A binder for this site has to satisfy charged side chains, exposed backbone and greasy surfaces all at once. The target is a 4Fe-4S dicluster domain-containing protein from Bacillota. Its site mixes basic residues, acids, serines and hydrophobic rings, so a side chain that suits one spot may be out of place a residue away.

Target sequence: MDIKQEKPLTEKTEKPHPLSAMPKSKHIVVDTEACGGCLTCEFACSARHFEGVCNADYSAIQIGADMLDYHFDAAVCRQCRSASCVAVCKKGALKFDEHTGARYVDKELCIGCGLCVKACPFSDEKNPLIRRVRIGKKQVIVKCDLCHGFEDGPLCIKICPKQAVSLK

Starting nanobody: EVQLVESGGGLVQAGGSLRLSCAASGFTSSNYEMYWYRQAPGKEREWVAAIDIKGIPQYADSVKGRFTISRDNSKNTVYLQMNSLKPEDTAVYYCNVEEYTKSQDEYDYWGQGTQVTVSS

Backbone model:
Amino acid sequence: MDIKQEKPLTEKTEKPHPLSAMPKSKHIVVDTEACGGCLTCEFACSARHFEGVCNADYSAIQIGADMLDYHFDAAVCRQCRSASCVAVCKKGALKFDEHTGARYVDKELCIGCGLCVKACPFSDEKNPLIRRVRIGKKQVIVKCDLCHGFEDGPLCIKICPKQAVSLK
Amino acid sequence: EVQLVESGGGLVQAGGSLRLSCAASGFTSSNYEMYWYRQAPGKEREWVAAIDIKGIPQYADSVKGRFTISRDNSKNTVYLQMNSLKPEDTAVYYCNVEEYTKSQDEYDYWGQGTQVTVSS
């Protein structure tokens, strides 16, 4: 059985569109029907981005649970095209990674003001895609960056024992 | 059925102004972002401007200071005010909408385009 075309090949005879200031980017999605709520993705995200610390509060991906219904929800940045978080950042700390398509926070430039948290149209208390977190004396912005700076890509995808996490 | 209808294109002399409109219908939510793209004959389609759900605008460098994007949520319409037009602005202008859902999906819709011609 030949399954060569599970994913359509884009015809290349047209010149590809150059990346504009508003590129479309892939983002992390969670199959909440498959998710078992183990939180392995959260601890992996925390450990990777915060020098081995395993603290769910430091994770950019957030799995919510209603244990009465055994139902899980996921909150993670959608890497949206408008990137209002980038537009409102007065320190230039929110940047674009051309390799991954991620909008990421440069921790050296970020002062933790939280304008980006307020600007995100998809994030709220119940669905926290971007958060301001106190870590020691600093306010840190926690947001999925598709594992910017790590050549092996998103760890949450690789470590999920249910294979519920993917890049869409 | 989501539909996007551009209007306001036409022929204008260099230095003139034109206002494009894109009326959106068929959306089940207000969680959508609106964009303008353009494509000149023989060239690749390029982004021109964007406006997010909260009304924050962004512009390509080539139009910054000359073009203004705005939206009227009561009419589900986005506008592109184009001032100080140049022959290089001649293109078919496309309205593009990206709708975001609660289920982590996004849907991408395009209008059929409106012709803008700037004569010297």
């Amino acid at each position: 059985m030949d399954i060569k075309q599970e994913k359509p090949l884009t015809e290349k005879t047209e010149k590809p569109h150059p990346l504009s200031a508003m590129p479309k980017s892939k983002h992390i999605v969670v199959d909440t029907e498959a998710c078992g709520g183990c939180l392995t993705c959260e601890f992996a995200c925390s450990a990777r981005h915060f020098e081995g610390v395993c603290n769910a509060d430091y994770s950019a991906i957030q799995i919510g649970a209603d244990m009465l219904d055994y139902h899980f929800d996921a909150a993670v940045c959608r890497q949206c095209r408008s990137a209002s978080c980038v537009a409102v950042c007065k320190k230039g700390a929110l940047k674009f990674d051309e390799h991954t398509g991620a909008r990421y926070v440069d921790k050296e430039l970020c002062i933790g003001c939280g304008l980006c948290v307020k600007a995100c149209p998809f994030s709220d208390e119940k669905n926290p895609l971007i958060r301001r977190v106190r870590i020691g004396k600093k306010q840190v912005i926690v947001k999925c960056d598709l594992c910017h700076g790590f050549e092996d890509g998103p760890l949450c995808i690789k470590i999920c024992p249910k294979q519920a996490v993917s890049l869409k | 059925e989501v539909q996007l209808v551009e209007s306001g294109g036409g022929l204008v002399q260099a230095g003139g102004s034109l206002r494009l409109s894109c009326a959106a219908s068929g959306f089940t939510s207000s969680n959508y972002e609106m964009y303008w793209y353009r494509q000149a004959p023989g060239k690749e389609r390029e982004w021109v401007a964007a406006i997010d759900i909260k009304g924050i605008p962004q512009y390509a460098d080539s139009v910054k200071g000359r073009f203004t994007i705005s939206r009227d949520n009561s009419k589900n319409t986005v506008y592109l005010q184009m001032n100080s037009l140049k022959p290089e602005d001649t293109a078919v202008y496309y309205c593009n909408v990206e709708e975001y859902t609660k289920s982590q999906d996004e849907y991408d819709y395009w209008g059929q385009g409106t012709q803008v011609t700037v004569s010297s």

Numbering is sequential along each chain, with no antibody scheme, and mutations always refer to the binder. Each trial alters the working design, the best so far, at several positions together, so no outcome can be pinned on one mutation. All structures and binding effects are computed estimates, untested by experiment.

## Trial 1

Is there any binding benefit from E33→L, Q104→N and E106→R? Yes, a predicted benefit, and all three enter the working design.

In CDR1, L33 gives up a hydrogen bond to target S82 but lies against C80, S82 and F122, a largely nonpolar patch. In CDR3, the shorter N104 leaves target V29 and V30 and hydrogen-bonds with H27, R78 and the backbone of I28 and V76. R106 keeps a bond to target H27 and also reaches the backbone of S25 and R78. The binder shifts position, and the richer polar network plausibly helps.

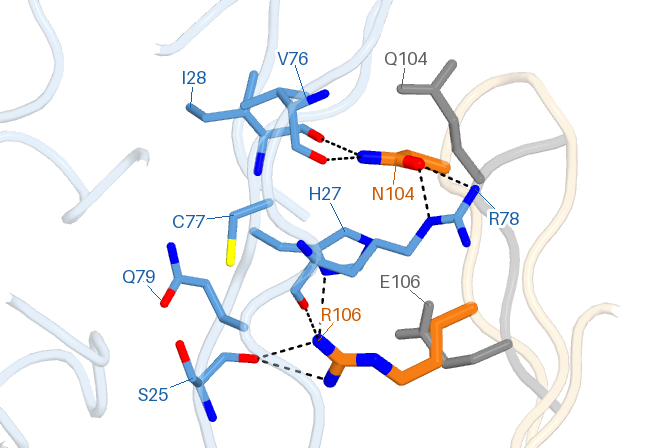
Q104→N and E106→R near target S25, H27, I28, V76 and R78, with old side chains gray, new ones orange and target residues blue. Dashes in these pictures mark polar contacts in a single prediction; only those that persist from model to model count as bonds in the text.

## Trial 2

Do N96→Q, Y100→L and N104→G make this a weaker binder? Yes, weaker by prediction, so they are set aside.

All three lie in CDR3. Q96 only grazes target R81, which N96 hydrogen-bonds. Glycine has no side chain to sustain the network at 104, leaving just the backbone bond to target H27. L100 still meets target R78 and F122, so the lost hydrogen bonds are the likelier cause.

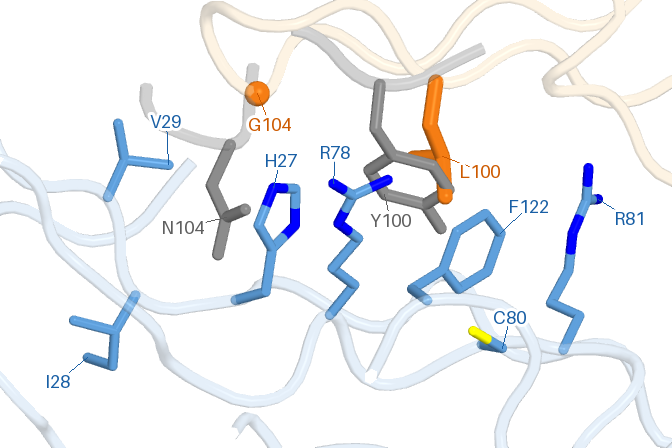
N104→G and Y100→L beside target H27, I28, R78 and F122.

## Trial 3

With N96→I, S103→E and D108→N, is binding tightened or loosened? Greatly loosened, by the look of the model, and the working design stands.

I96 cannot hydrogen-bond to target R81, and neutral N108 loses the salt bridge to it. The binder moves, and its E98 loses a bridge to R81 too. E103, in CDR3, merely brushes target V29, V30 and T32. Stripping partners from that arginine probably explains much of the loss.

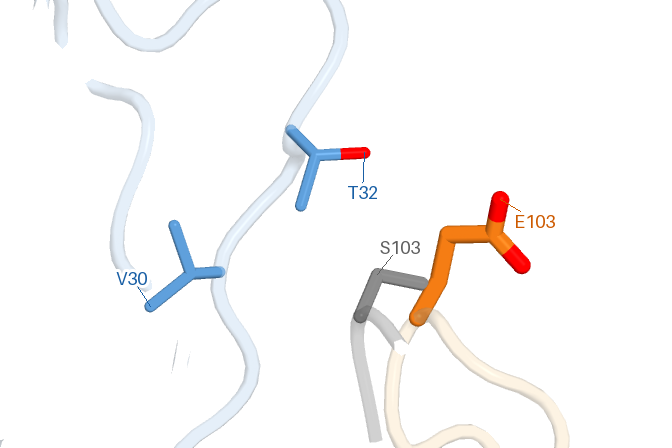
S103→E next to target V30 and T32.

## Trial 4

What is the verdict on I53→L, Y59→N and N96→Q? Detrimental, as modeled, and none is kept.

In CDR2, I53 rests against target P121, whereas leucine, the same size but branched differently, loses touch. Nearby, N59 gives up only a glancing contact with target H17. Q96 again misses the hydrogen bond to target R81, suggesting that amide length matters here.

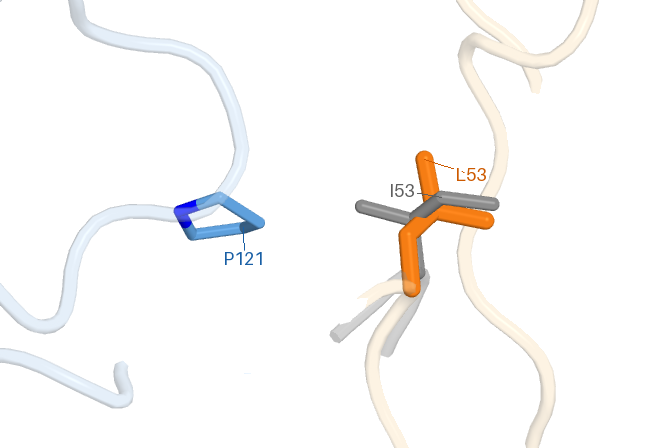
I53→L beside target P121.

## Trial 5

Would D52→Q and K54→E hurt how this binder sticks? No, the prediction shows no real effect, and the working design stays unchanged.

In CDR2, Q52 keeps contact with target P121 and adds a hydrogen bond to S84. E54 cannot donate the bonds that lysine makes to the backbone of target K118 and C120. Gain and loss may cancel, or both may be minor.

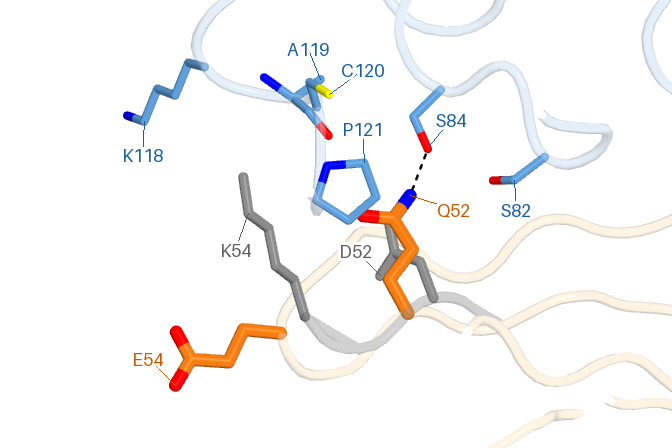
D52→Q and K54→E near target S84, K118, C120 and P121.

## Trial 6

Does binding gain anything from N31→I, K102→R and Y107→I? Yes, a computed gain, and all three are carried forward.

In CDR3, K102 only skims target A74, while arginine's broad charged head forms a salt bridge with D73. I31, in CDR1, drops a hydrogen bond to target R78, and position 107 has no lasting contact before or after. Binder Y32 also settles against target F122. That contact and the new bridge are plausible sources of the gain.

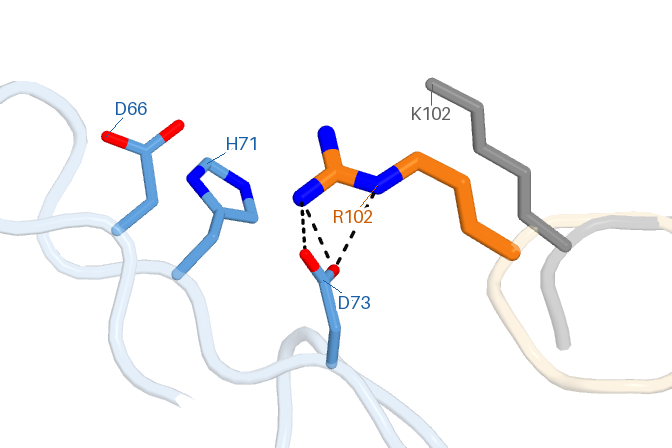
K102→R near target D66, H71 and D73.

## Trial 7

Is the binder weaker with Y100→Q, R102→Y and D105→M? Yes, it is predicted to be far weaker, and the trio is dropped.

Uncharged Y102 and M105 forfeit the salt bridges to target D73 and K168, respectively. Q100 stays against target R78 but, lacking a ring, leaves F122. The binder shifts, as one might expect when CDR3 loses charged and aromatic anchors together.

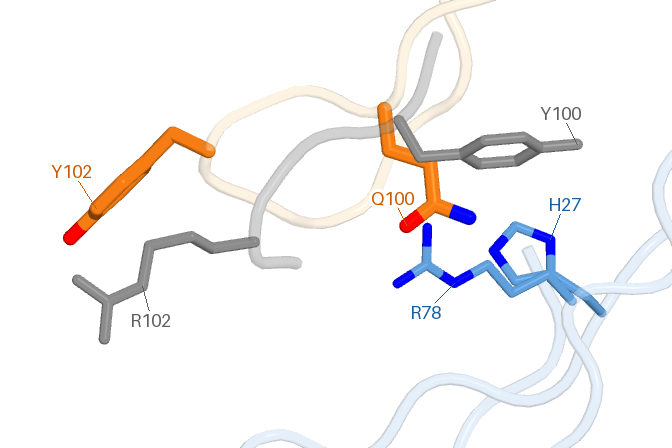
R102→Y and Y100→Q with target H27 and R78, the old binder laid onto the new pose.

## Trial 8

Do I31→K, L33→E and P57→A tighten the hold or loosen it? The model loosens it sharply, so the working design remains.

K31 gains a salt bridge with target D124, and position 57 in CDR2 stays out of contact. E33 regains its hydrogen bond to target S82 and still meets F122, but leaves P121. Binder Y32 loses F122, and Y35 its bond to the S82 backbone. A charge beside this hydrophobic patch may cost more than the bridge returns.

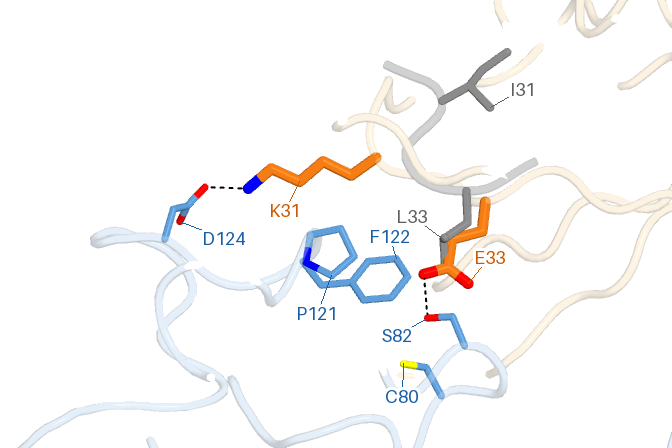
L33→E and I31→K near target S82, P121, F122 and D124.

## Trial 9

How should L33→Y, D52→P and S103→Y be judged? Strongly detrimental in the prediction, and they are discarded.

Y33 adds contact with target C80 and a hydrogen bond to S84, while P52 leans on P121. Y103 keeps the backbone pairing with target V30 and touches T32, but loses serine's side-chain bond to the V30 backbone. Binder K54 also lets go of target K118. The contacts explain this poorly, though crowding or a stiffened CDR2 could contribute.

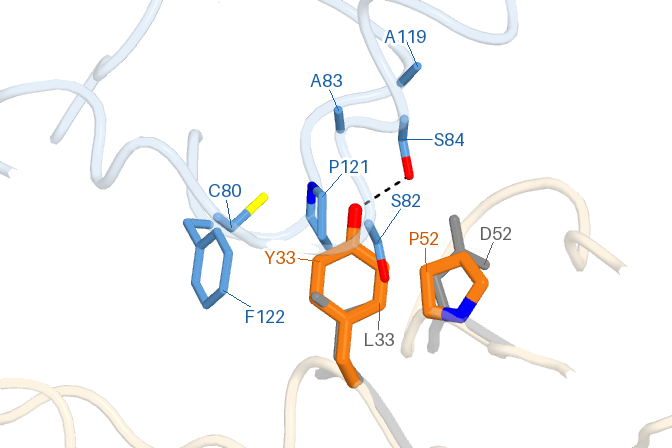
L33→Y and D52→P near target C80, S82, S84, P121 and F122.

## Trial 10

Would Y100→R, S103→V and D108→S harm binding? Yes, they are predicted to harm it badly, and none is adopted.

The model finds no reliable placement, so the new contacts are unknown. Chemically, R100 would put a positive charge where tyrosine meets target R78 and F122. V103 lacks the hydroxyl that bonds to target V30, and S108 lacks the charge that pairs with R81.

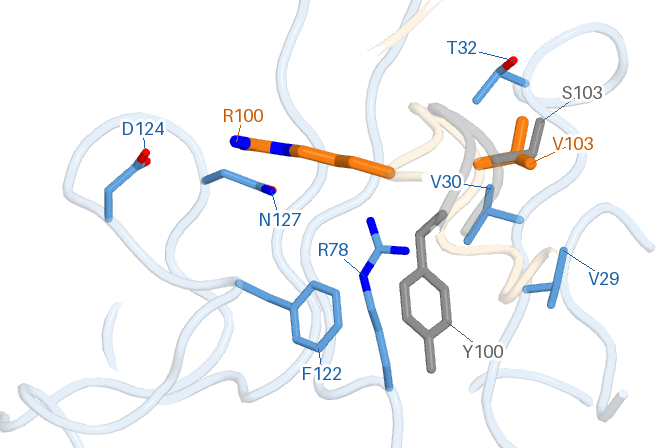
Y100→R and S103→V with target V30, T32, R78 and F122.

## Trial 11

Is there any benefit from Y32→F, K54→Y and S103→M? None; they are a large predicted liability and are left behind.

In CDR1, F32 keeps target F122 and adds P121. Y54 trades a hydrogen bond to the target K118 backbone for contact with A119. M103 spreads across target V30, T32, F72 and D73 but loses serine's side-chain bond. Since losing lysine's bonds is tolerated in trial 5, suspicion leans toward the added bulk at 54 or 103.

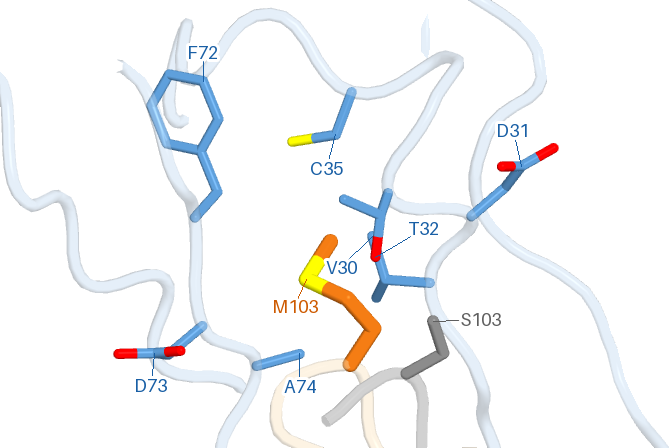
S103→M among target V30, T32, F72 and D73.

## Trial 12

Might Y32→T and D108→R make a weaker binder? Yes, a weaker one in the model, so neither is retained.

T32 still meets target F122 and adds P121. R108 replaces an acid paired with target R81 by a like charge, and the salt bridge disappears, along with binder N96's hydrogen bond to R81. Charge repulsion is the natural reading.

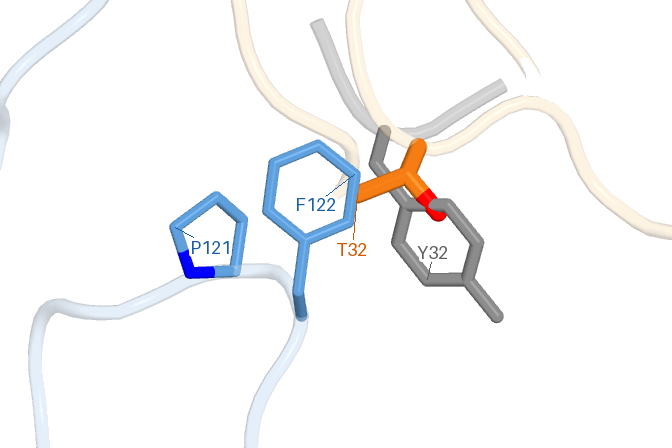
Y32→T beside target P121 and F122.

## Trial 13

With D52→E and D105→G, is binding tighter or looser? Much looser, the computation suggests, and the working design holds.

The longer E52 makes firmer contact with target P121. G105 loses the salt bridge to target K168 and only skirts H27 and V29. As in trial 7, removing this acid accompanies a large drop, though glycine may also slacken CDR3.

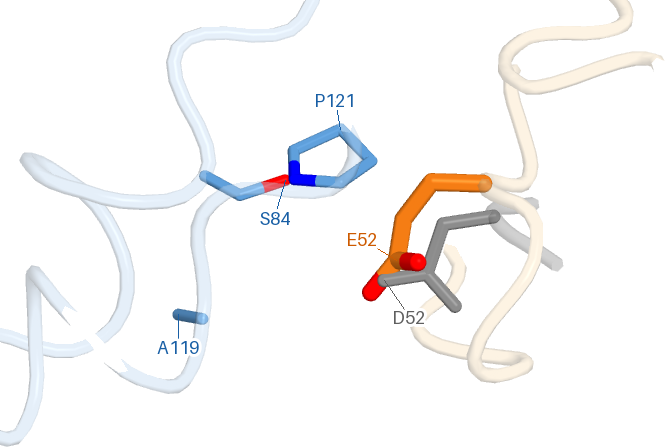
D52→E near target S84, A119 and P121.

## Trial 14

What is the verdict on Y35→D, N96→Y and T101→E? Detrimental by prediction, and they go no further.

In CDR1, Y35 lies against target L19 and R81 and bonds to the S82 backbone, all of which the short aspartate loses. Y96 gives up the hydrogen bond to target R81, and position 101 in CDR3 has no stable contact either way. Adding acids apparently does little unless they reach a partner.

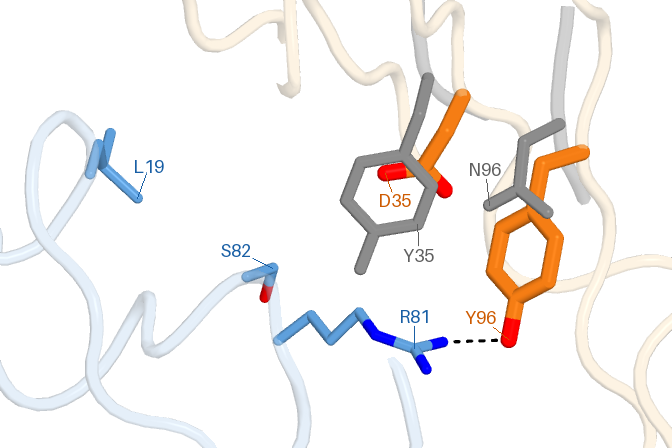
Y35→D and N96→Y near target L19, R81 and S82.

## Trial 15

Would Y32→N and L33→Y hurt the binder's grip? Yes, they are expected to hurt, and both are passed over.

N32 still touches target F122, and Y33 again adds C80 and a hydrogen bond to S84. However, the binder's framework Y37 loses its bond to target R81, and E98 loses close contact with it. The larger ring at 33 may disturb that neighborhood, or position 32 may miss its tyrosine.

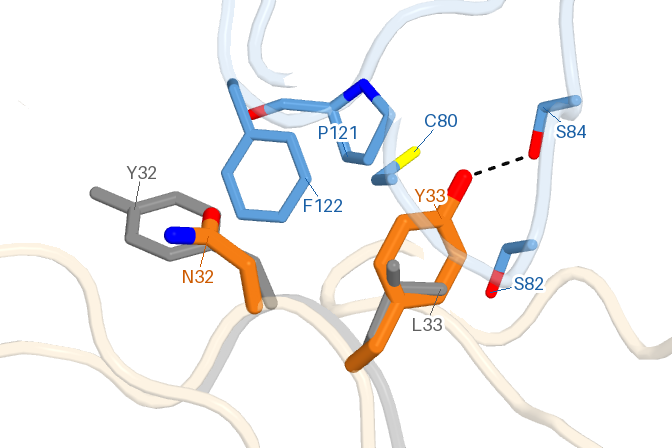
L33→Y and Y32→N near target C80, S82, S84, P121 and F122.

## Trial 16

Does any benefit come from Y35→W, Q58→I and N104→F? None; the prediction is far poorer, and they are rejected.

No trustworthy arrangement emerges, so only the old contacts can guide us. Y35 and Q58, the latter in CDR2, both hydrogen-bond to the target S82 backbone, while N104's amide bonds to I28 and R78. Bulkier or greasier replacements are unlikely to reproduce that polar fit.

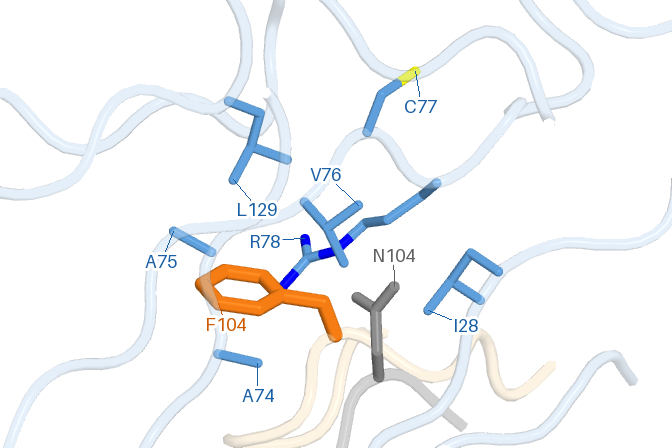
N104→F near target I28, V76 and R78, the variant laid onto the earlier design's pose.

## Trial 17

Do Y35→S, Q58→T and R106→Y weaken the binder? Yes, severely in the model, and the working design is kept.

S35 loses tyrosine's contacts, and T58 falls short of bonding to the target S82 backbone. Y106 keeps target H27 and adds K24, but the binder shifts and N96 loses its bond to R81. The shorter side chains probably leave R81 and S82 poorly supported.

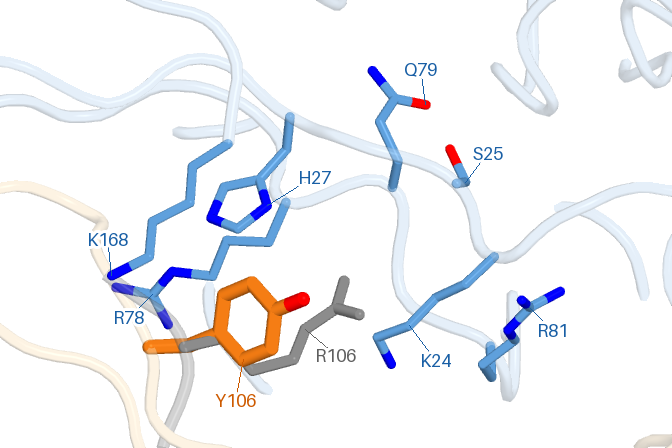
R106→Y near target K24, H27 and R81.

## Trial 18

With L33→H and D108→E, is binding tightened or loosened? Tightened, by the look of the model, and both join the working design.

H33 leaves target S82 but sets a compact ring against C80, P121 and F122. E108 keeps the salt bridge to target R81 and adds one to K24, presumably through its extra length. Binder Y32 and D52 also gain hydrogen bonds to target E125 and S84, respectively.

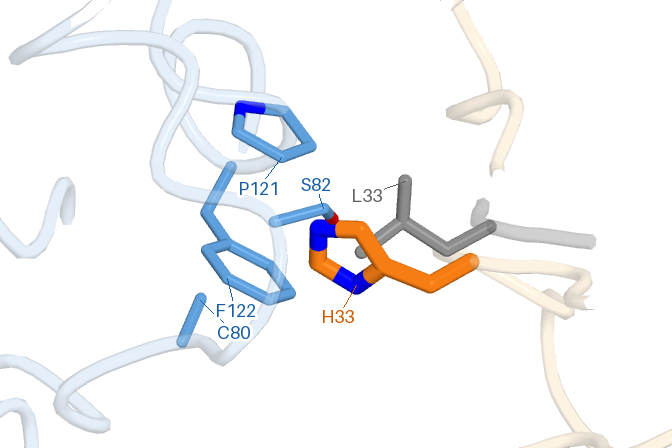
L33→H beside target C80, S82, P121 and F122.

## What the target asks of a binder

The design from trial 18 is the best overall, with a confidently modeled interface and far better predicted binding than the start. It carries N31→I, E33→H, K102→R, Q104→N, E106→R, Y107→I and D108→E.

Final nanobody: EVQLVESGGGLVQAGGSLRLSCAASGFTSSIYHMYWYRQAPGKEREWVAAIDIKGIPQYADSVKGRFTISRDNSKNTVYLQMNSLKPEDTAVYYCNVEEYTRSNDRIEYWGQGTQVTVSS

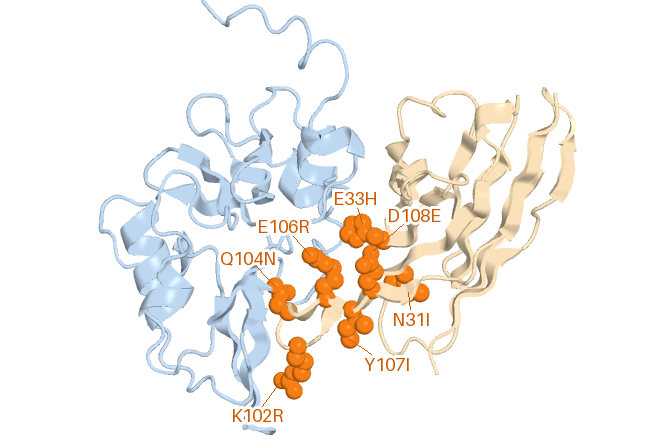
The final complex, with the target pale blue, the binder pale orange and side chains that differ from the start as orange spheres.

The predictions favor surrounding target R81 with polar partners: binder Y37, the short amide N96, E98 and an acid at 108, where glutamate also reaches target K24. Y35 and Q58 support the adjoining S82. They also favor matched charges in CDR3, with R102 facing target D69 and D73, and D105 facing K168.

Along the target's H27–V30 strand, the preference is for small polar residues, S103 and N104, with R106 bonding alongside. Target P121 and F122 are best covered by the rings of binder Y32, H33 and Y100 and by branched I53. Binder positions 31 and 107 end without lasting contacts and may simply be passengers.

Although every trial mixes mutations, the predictions consistently discourage replacing N96 or Y35, removing the acid at 105 or 108, enlarging S103, and putting glutamate or tyrosine at 33. Extra contacts seldom seem to repay a broken salt bridge or a lost, well-placed hydrogen bond.